Substitutions in an antibody Fv modeled against ThiS

The target is the thiamine biosynthesis protein ThiS from Chlorobiaceae.

Target sequence: MITITLNGRQREIQEGSTVEDILSIIGAEKQRVAVVVNENIVYPEKRGSVLLREKDQVEVLSFVAGG

Starting Fv, with VH and VL each numbered sequentially: VH: EVQLVESGGGLVQPGGSLRLSCAASGFTIDYNSIHWVRQAPGKGLEWVASIILAIGDKSYADSVKGRFTISADTSKNTAYLQMNSLRAEDTAVYYCARWNGQYPNGGEPSDRLDYWGQGTLVTVSS VL: DIQMTQSPSSLSASVGDRVTITCRASQSISNYLAWYQQKPGKAPKLLIYSASTLQSGVPSRFSGSRSGTDFTLTISSLQPEDFATYYCQQSDELPLTFGQGTKVEIK

Predicted starting complex, target first:
């Protein structure tokens, strides 16, 4: 298990988790969101390949749903 | 400090064009969506368009689809609203506003337009 | 599109009065509702989001509540600087839609 900060709160996740895995855990996988890891945007096409590490700072930003 | 400054408004004839700018400072537009909201003189607020750079998405109100185009230039931290085929009913003060929100992590939604520019007046008249 | 029906259209009140403004959504929007204050010649200013969460720097005399699709903005003791027009806005889906506004005037 590793510890990350997700939207300002600490969260324990399994070592080897990707950005896509975190989105699935919080229910955001198919939602209109932006993901920022350590001040870098992780675009949708990269989310399955970007690994999260101990103490990563992750922000998941939401946008209004398109109807 | 977060600021948004609109510019590019003016007087145009029906059928004319204008390009509005929304210069942002104190945050980067790469992470946030930018919305244009307009207010006709003495009237209420009407949403016009939005751009979400982080996912490459643009949306428009039905009243402006096909005539208005939203865009952004990240190197200038500026969003734009290109307005073509202008009509008298497009006369309004145009505001840009920053969308802010975090996806819920067990909490309540936080989505809102938290900062607005001062507005720029567009008058469409013969 | 989600219609926001705001009432009253205007009201007159005295400093110190308790003022209540209501807004009804045409469908469920959960807590995706914000309230804005607008003074003449100025941009809207965010007061409340998520139905009841006070924006930073907004005085505590402002509060919001929800009952189903009915939302209420309350000013517990009206101050001279609170004379303005107030708008509700749903943020559940595009297009973003606003109530028609409530003008609060000095009595």
């Amino acid at each position: 298990m590793i510890t990350i900060t997700l939207n300002g709160r600490q969260r324990e996740i399994q070592e080897g988790s990707t950005v896509e895995d975190i989105l699935s855990i919080i229910g955001a996988e198919k939602q209109r969101v932006a993901v920022v890891v350590n001040e870098n945007i992780v675009y949708p096409e990269k989310r399955g390949s970007v690994l999260l590490r101990e103490k990563d700072q992750v922000e998941v930003l939401s946008f209004v749903a398109g109807g | 400090e977060v600021q948004l400054v609109e510019s590019g408004g003016g007087l145009v004839q029906p059928g004319g064009s204008l390009r509005l700018s929304c210069a942002a400072s104190g945050f980067t537009i790469d992470y946030n969506s930018i919305h244009w909201v307009r207010q006709a003189p003495g009237k209420g607020l009407e949403w016009v368009a939005s751009i979400i750079l982080a996912i490459g998405d643009k949306s428009y109100a039905d009243s402006v689809k096909g005539r208005f185009t939203i865009s952004a230039d990240t190197s200038k931290n500026t969003a734009y609203l290109q307005m073509n085929s202008l009509r008298a009913e497009d006369t309004a003060v145009y505001y840009c506003a920053r969308w802010n929100g975090q996806y819920p992590n067990g909490g309540e939604p936080s989505d809102r337009l938290d900062y607005w520019g001062q507005g720029t007046l567009v008058t469409v008249s013969s | 599109d989600i219609q926001m029906t705001q009432s009253p259209s205007s009201l007159s009140a005295s400093v110190g009065d308790r003022v209540t403004i209501t807004c009804r959504a045409s469908q469920s929007i959960s807590n995706y509702l914000a309230w804005y204050q607008q003074k003449p010649g100025k941009a809207p200013k965010l007061l409340i989001y998520s139905a009841s969460t006070l924006q930073s720097g907004v005085p505590s005399r402002f509060s919001g509540s929800r009952s189903g699709t009915d939302f209420t903005l309350t000013i517990s003791s009206l101050q001279p600087e609170d004379f303005a027009t107030y708008y509700c806005q749903q943020s559940d889906e595009l297009p973003l839609t606003f109530g028609q506004g409530t003008k609060v005037e000095i009595k």

Every structure and binding effect here is computed rather than measured.

Round 1 tests VH I52F + W99F + Q102F. In CDR-H2, I52 rests on target F63. In CDR-H3, W99 lies against target F63 and V64 and hydrogen-bonds to the S62 backbone, while Q102 touches target N7. When these substitutions are introduced, the predicted complex is weaker, and the starting design remains the parent. No reliable pose emerges. Phenylalanine lacks tryptophan's ring NH, so a lost hydrogen bond is one possible cause.

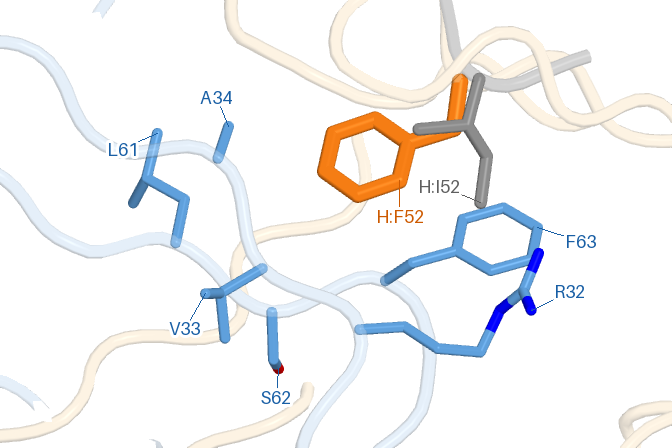
VH I52F near target V33, A34 and F63, with the old side chain gray, the new one orange and target residues blue. These views use one predicted model apiece and draw its polar contacts as dashes; the text follows the consensus of the predictions, so the two can differ.

Round 2 pairs VH S33D, in CDR-H1, with VL L96G, in CDR-L3. The serine touches target F63 and the leucine target V64. The change hurts predicted binding and is dropped. The variant's placement is uncertain, but putting a charge beside a phenyl ring and removing a leucine beside a valine both seem ill suited to a nonpolar patch.

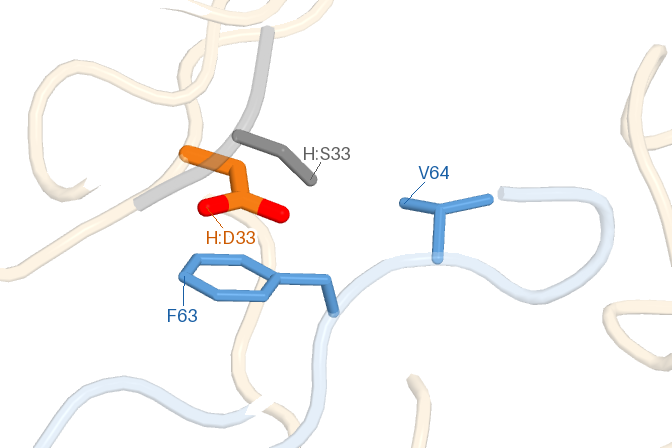
VH S33D beside target F63 and V64.

Round 3 combines VH I52F + N105D with VL D92Y. VH I52 contacts target F63, VH N105 touches target L6 and hydrogen-bonds to R11, and VL D92 only grazes target V64 and A65. When this set is modeled, the complex is stabilized, and the variant becomes the parent.

VH F52 now spans target V33, A34 and F63, and VH D105 forms a salt bridge with target R11 while touching I26. VL Y92 lies on A65 and G66 in the target's C-terminal tail and bonds to both, backbone to backbone, although VL L94 loses its bond to A65 and VL L96 leaves V64. Broader nonpolar packing and a matched charge plausibly help, but no substitution is isolated. Since I52F also appears in round 1, its companions evidently matter.

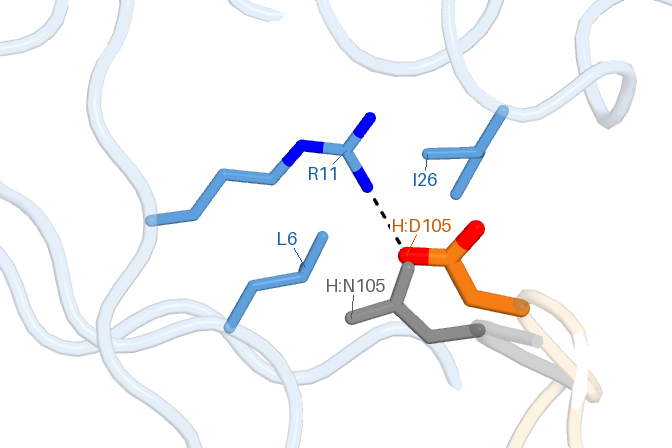
VH N105D with target L6, R11 and I26.

Round 4 tries VH F52W + L53I + G101N with VL Y92F. VH F52 and VL Y92 hold the contacts just described, VH L53 brushes target Y43, and VH G101 hydrogen-bonds through its backbone to target S62. With the parent as the baseline, predicted affinity falls sharply, so the parent stays. The model finds no convincing arrangement. Tryptophan may be too bulky, or asparagine may crowd a place where the two backbones meet.

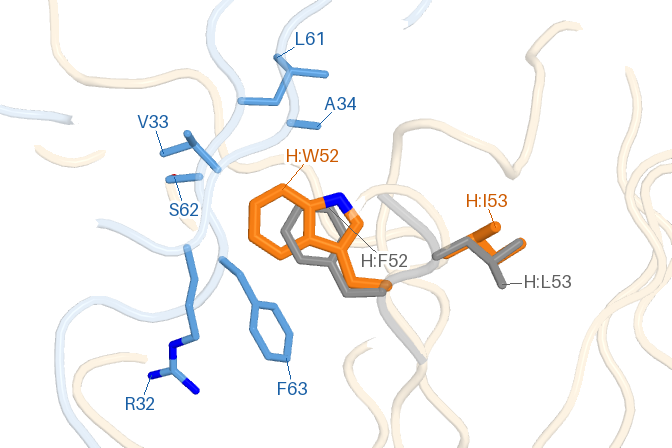
VH F52W + L53I, laid onto the parent's pose, near target V33, A34 and F63.

Round 5 makes VH G101A + Y103D with VL Y92E + L94G. Next to the glycine's bonds with target S62, VH Y103 nestles among target I26, G27, A28, Q31, V33 and V60, hydrogen-bonding to N7 and the backbones of G27 and V60. VL Y92 and L94 together cover target F63 through G66. With these in place, the predicted complex is weaker, and the variant is discarded. Its pose is unresolved, but replacing large side chains with acids or glycine probably strips away much of the packing.

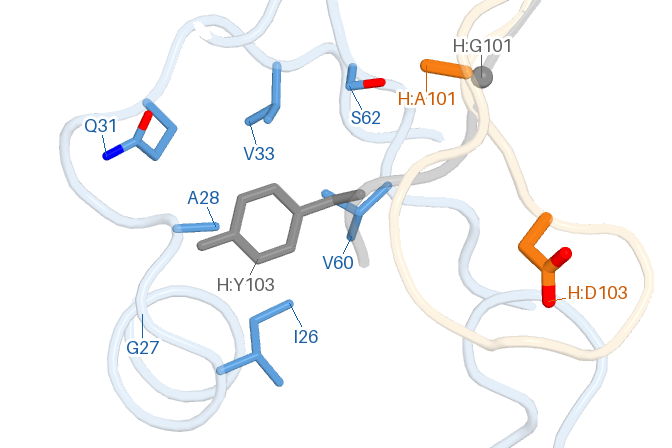
VH Y103D + G101A, laid onto the parent's pose, with target I26, V33, V60 and S62.

Round 6 introduces VH D30I + A54F + I55V. D30 lightly touches target I41 and Y43, A54 meets target A34, and I55 leans on target R32. The change is unfavorable for predicted binding, and the parent is retained. There is no trustworthy structure to explain why, though a phenyl ring may not fit where a methyl group sat.

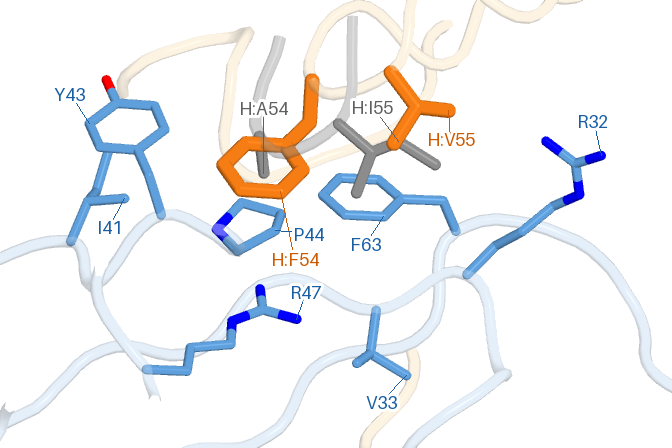
VH A54F + I55V near target R32, V33, Y43 and P44.

Round 7 brings together VH D30Y + W99Y + Y103R and VL Y92R. VH D30 skims target I41 and Y43, VH Y103 fills the pocket by target I26 and V60, and VH W99 and VL Y92 hold the target from S62 into the tail. In the model, the complex is strongly destabilized, and nothing carries forward. No binding mode stands out. Like aspartate in round 5, arginine at VH 103 would bring charge into a largely nonpolar pocket.

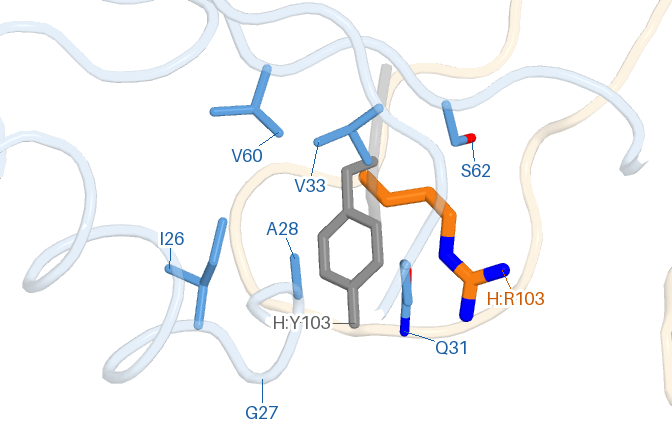
VH Y103R among target I26, A28, V33 and V60.

Round 8 tests VH D57Y + D111N with VL Y32D. VH D57 forms a salt bridge with target R32, VH D111 hydrogen-bonds to target S62, and VL Y32, in CDR-L1, touches target A65. Relative to the parent, the set lowers predicted affinity and is rejected.

The pose shifts. VH Y57 reaches target A65 and bonds to the G66 backbone, VH N111 keeps the S62 bond, and VL D32 makes no lasting contact. VL L94 gains a hold on target A65 and VH I55 on F63, but VH S33 and H35 leave F63 and VH F52 leaves V33. The new contacts apparently do not repay the lost salt bridge and packing.

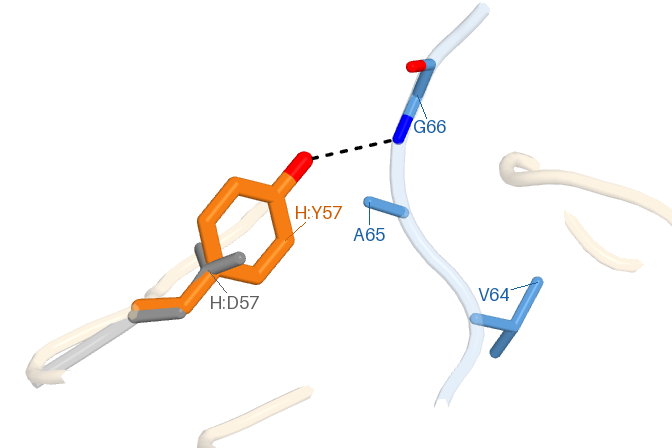
VH D57Y with target V64, A65 and G66, the parent laid onto the new pose.

Round 9 tries VH F52E + D57F + D105F. F52 covers target V33, A34 and F63, while D57 and D105 pair with target R32 and R11. Once these are introduced, the predicted complex is much weaker, so the parent stands. The pose is indeterminate, but the chemistry looks inverted, with an acid facing nonpolar residues and phenyl rings facing arginines.

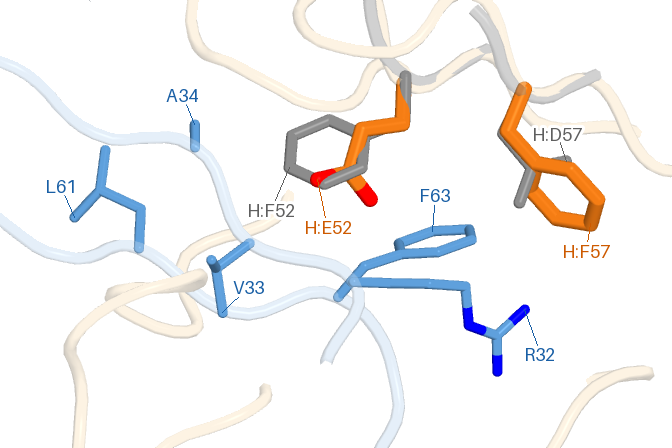
VH F52E + D57F, laid onto the parent's pose, near target R32, V33 and F63.

Round 10 combines VH N32G + F52L + D57S with VL L94I. VH N32 has no stable target contact, VH F52 and VL L94 both touch target F63, and VH D57 pairs with target R32. The change badly hurts predicted binding and is set aside. With no dependable pose, one can only suspect that leucine covers less than the ring does and that the lost charge adds to the cost.

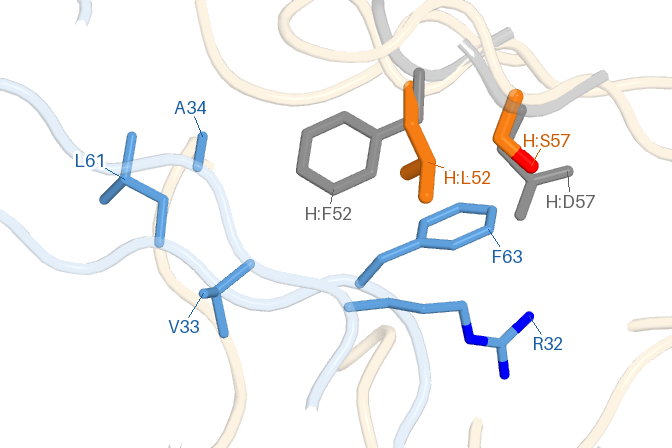
VH F52L + D57S, laid onto the parent's pose, beside target R32, A34 and F63.

Round 11 pairs VH D105S with VL Y92D. The aspartate bridges to target R11, and the tyrosine lies along target A65 and G66. When the pair is modeled, the complex is destabilized, and the parent is kept. The variant has no clear pose. Both positions changed in round 3, so this result suggests that at least one contributed to that gain.

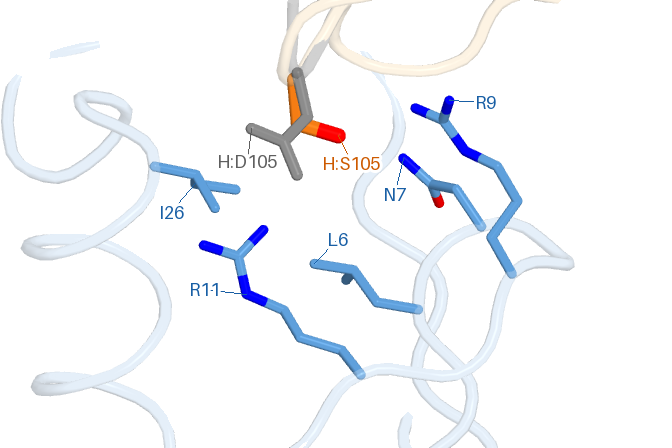
VH D105S near target R9, R11 and I26.

Round 12 makes VH S33R + F52Y + Y103F with VL Y32F. VH S33 and F52 touch target F63, VH Y103 occupies its pocket, and VL Y32 meets target A65. Against the parent, predicted affinity drops steeply, and the set is abandoned. The model cannot place the variant reliably. Arginine may overfill the serine's space, and F103 lacks the hydroxyl that presumably bonds to the target G27 backbone.

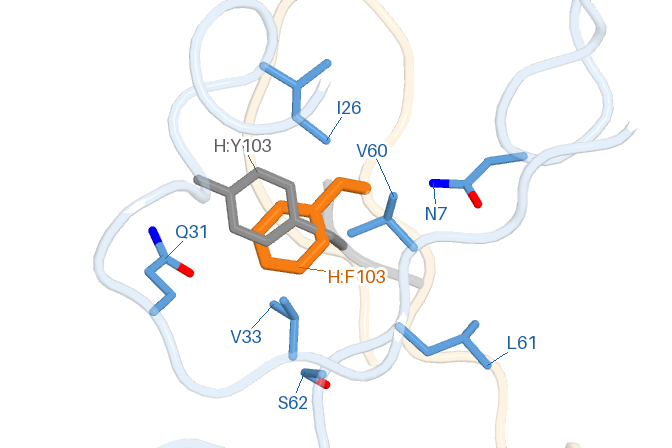
VH Y103F with target I26, Q31, V33 and V60.

Round 13 introduces VH Y31R + I55M. Y31 rests on target V36 and hydrogen-bonds to the E39 backbone, and I55 touches target R32. With this pair, the predicted complex is tighter, and the variant becomes the parent.

VH R31 forms a salt bridge with target E59 and lies against L61, while VH M55 extends over target R32, V33 and P44. VH F52 also reaches target R32, and the VH D105 backbone bonds to target R9. Arginine suits this acidic spot, and flexible methionine covers more surface than isoleucine did, so either or both may account for the gain.

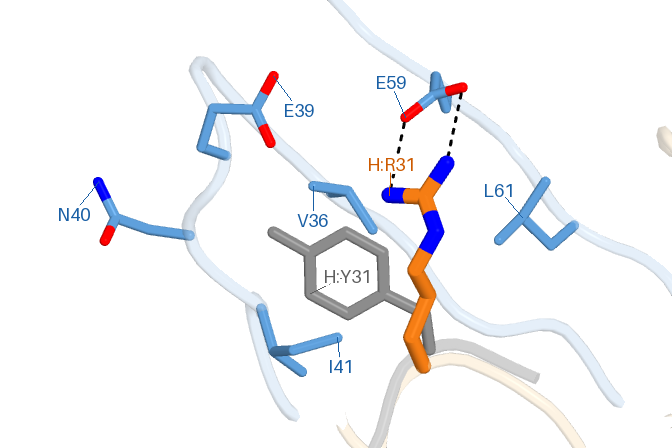
VH Y31R near target V36, E39, E59 and L61.

Round 14 tests VH S50G + G101P. S50, in CDR-H2, touches target F63, and G101 makes its backbone bonds with target S62. The change is very damaging to predicted binding and is not kept. No credible pose results. Proline has no backbone NH to donate and restricts the loop's shape, which could break the pairing with the target strand.

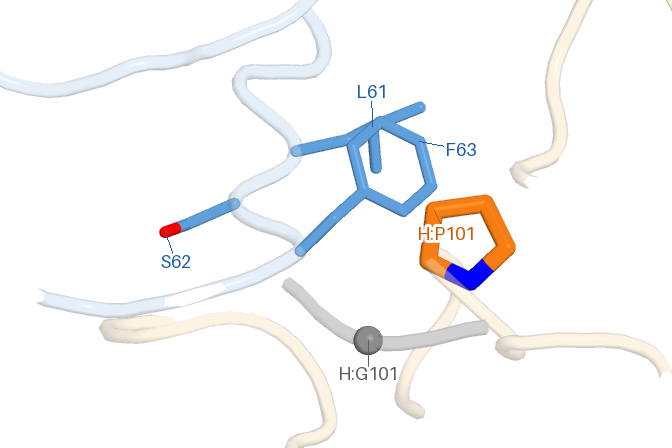
VH G101P beside target L61, S62 and F63.

Round 15 tries VH F52P + G101S + Y103W. F52 spreads over target R32, V33, A34 and F63, G101 pairs with target S62, and Y103 sits between target I26 and V60. Modeling shows a greatly destabilized complex, so the parent continues. The geometry is uncertain, but proline gives up the aromatic surface, and both CDR-H3 substitutions add bulk where room may be scarce.

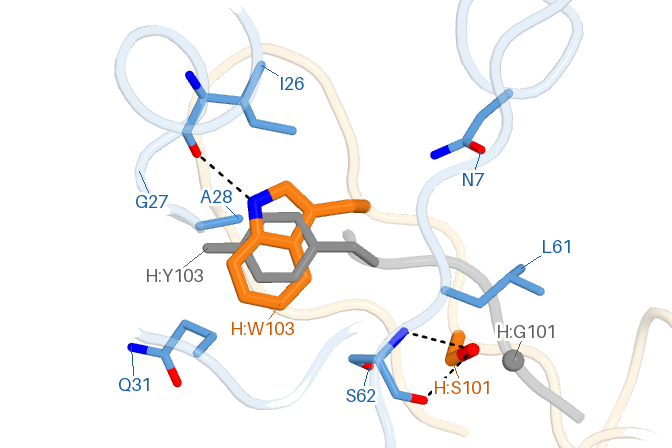
VH Y103W + G101S near target N7, I26, Q31 and S62.

Round 16 pairs VH F52R + W99Y. F52 covers the patch from target R32 to F63, and W99 packs against target F63 and V64 while bonding to the S62 and F63 backbones. Compared with the parent, the pair lowers predicted affinity markedly and is dropped.

VH R52 retains target F63 but sits close to target R32, where like charges probably repel. VH Y99 keeps the packing without the hydrogen bonds. Farther away, VH D30 loses a bond to target Y43, and VL Y92 and E93 slip off target G66.

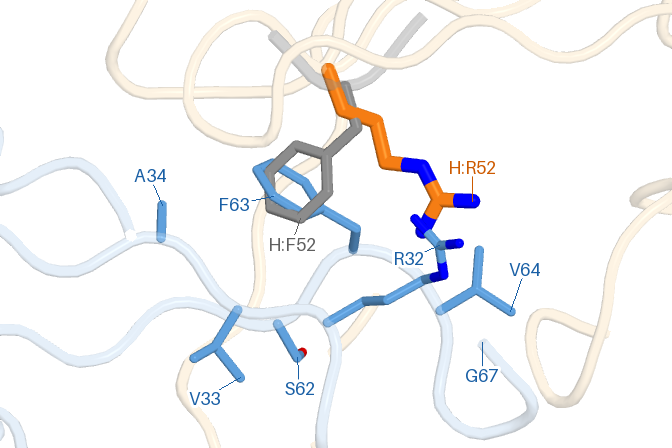
VH F52R with target R32, V33, A34 and F63.

Round 17 combines VH S50N + D57E with VL Y32L + E93D. VH S50 touches target F63, VH D57 by now only grazes target R32, VL Y32 meets target A65, and VL E93 meets target G66. When these are introduced, the predicted complex is tighter, and the variant becomes the parent.

The longer VH E57 packs against target R32, and VL D93 stays on target G66, while VH N50 and VL L32 make only glancing contact. VH Y103 regains target S62, and VH R31 leaves target L61. These small shifts do not clearly explain the gain.

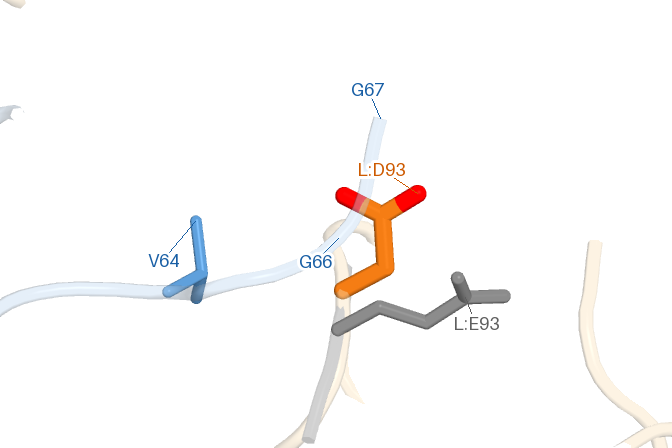
VL E93D near target V64, G66 and G67.

This variant is the best overall, carrying VH Y31R + S50N + I52F + I55M + D57E + N105D and VL Y32L + D92Y + E93D. It is predicted to bind far better than the starting design, with moderate confidence in the modeled interface.

Final sequence: VH: EVQLVESGGGLVQPGGSLRLSCAASGFTIDRNSIHWVRQAPGKGLEWVANIFLAMGEKSYADSVKGRFTISADTSKNTAYLQMNSLRAEDTAVYYCARWNGQYPDGGEPSDRLDYWGQGTLVTVSS VL: DIQMTQSPSSLSASVGDRVTITCRASQSISNLLAWYQQKPGKAPKLLIYSASTLQSGVPSRFSGSRSGTDFTLTISSLQPEDFATYYCQQSYDLPLTFGQGTKVEIK

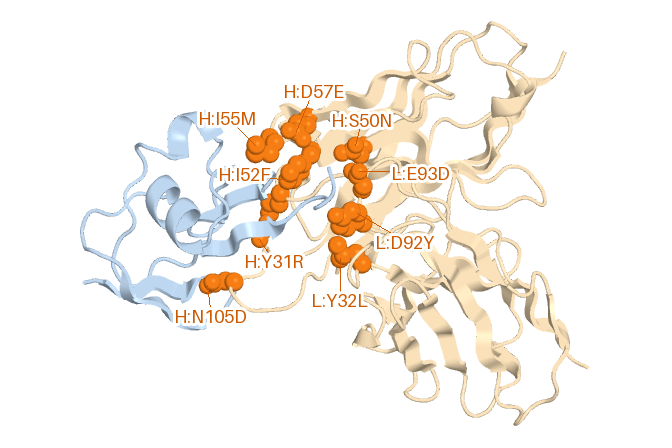
The final complex, with the target pale blue, the Fv pale orange and side chains that differ from the start as orange spheres.

Because substitutions always come in groups, the lessons for single positions are inferences. The predictions favor keeping the CDR-H3 core: tryptophan at VH 99 to cover target F63 and V64 and bond to the S62 backbone, glycine at VH 101 for close backbone pairing, and tyrosine at VH 103 for the pocket by target I26, V33 and V60. Around that core, they favor nonpolar packing from phenylalanine at VH 52 and methionine at VH 55, a small residue at VH 33, and tyrosine at VL 92 and leucine at VL 94 along the target's tail.

Charges fare best when they complement the target, with arginine at VH 31 facing E39 and E59, aspartate at VH 105 facing R11, and an acid at VH 57 near R32. The predictions argue against charge in the VH 103 pocket or against target F63, a positive residue beside target R32, any side chain at VH 101, and the loss of the large side chains that cover the target's nonpolar surface.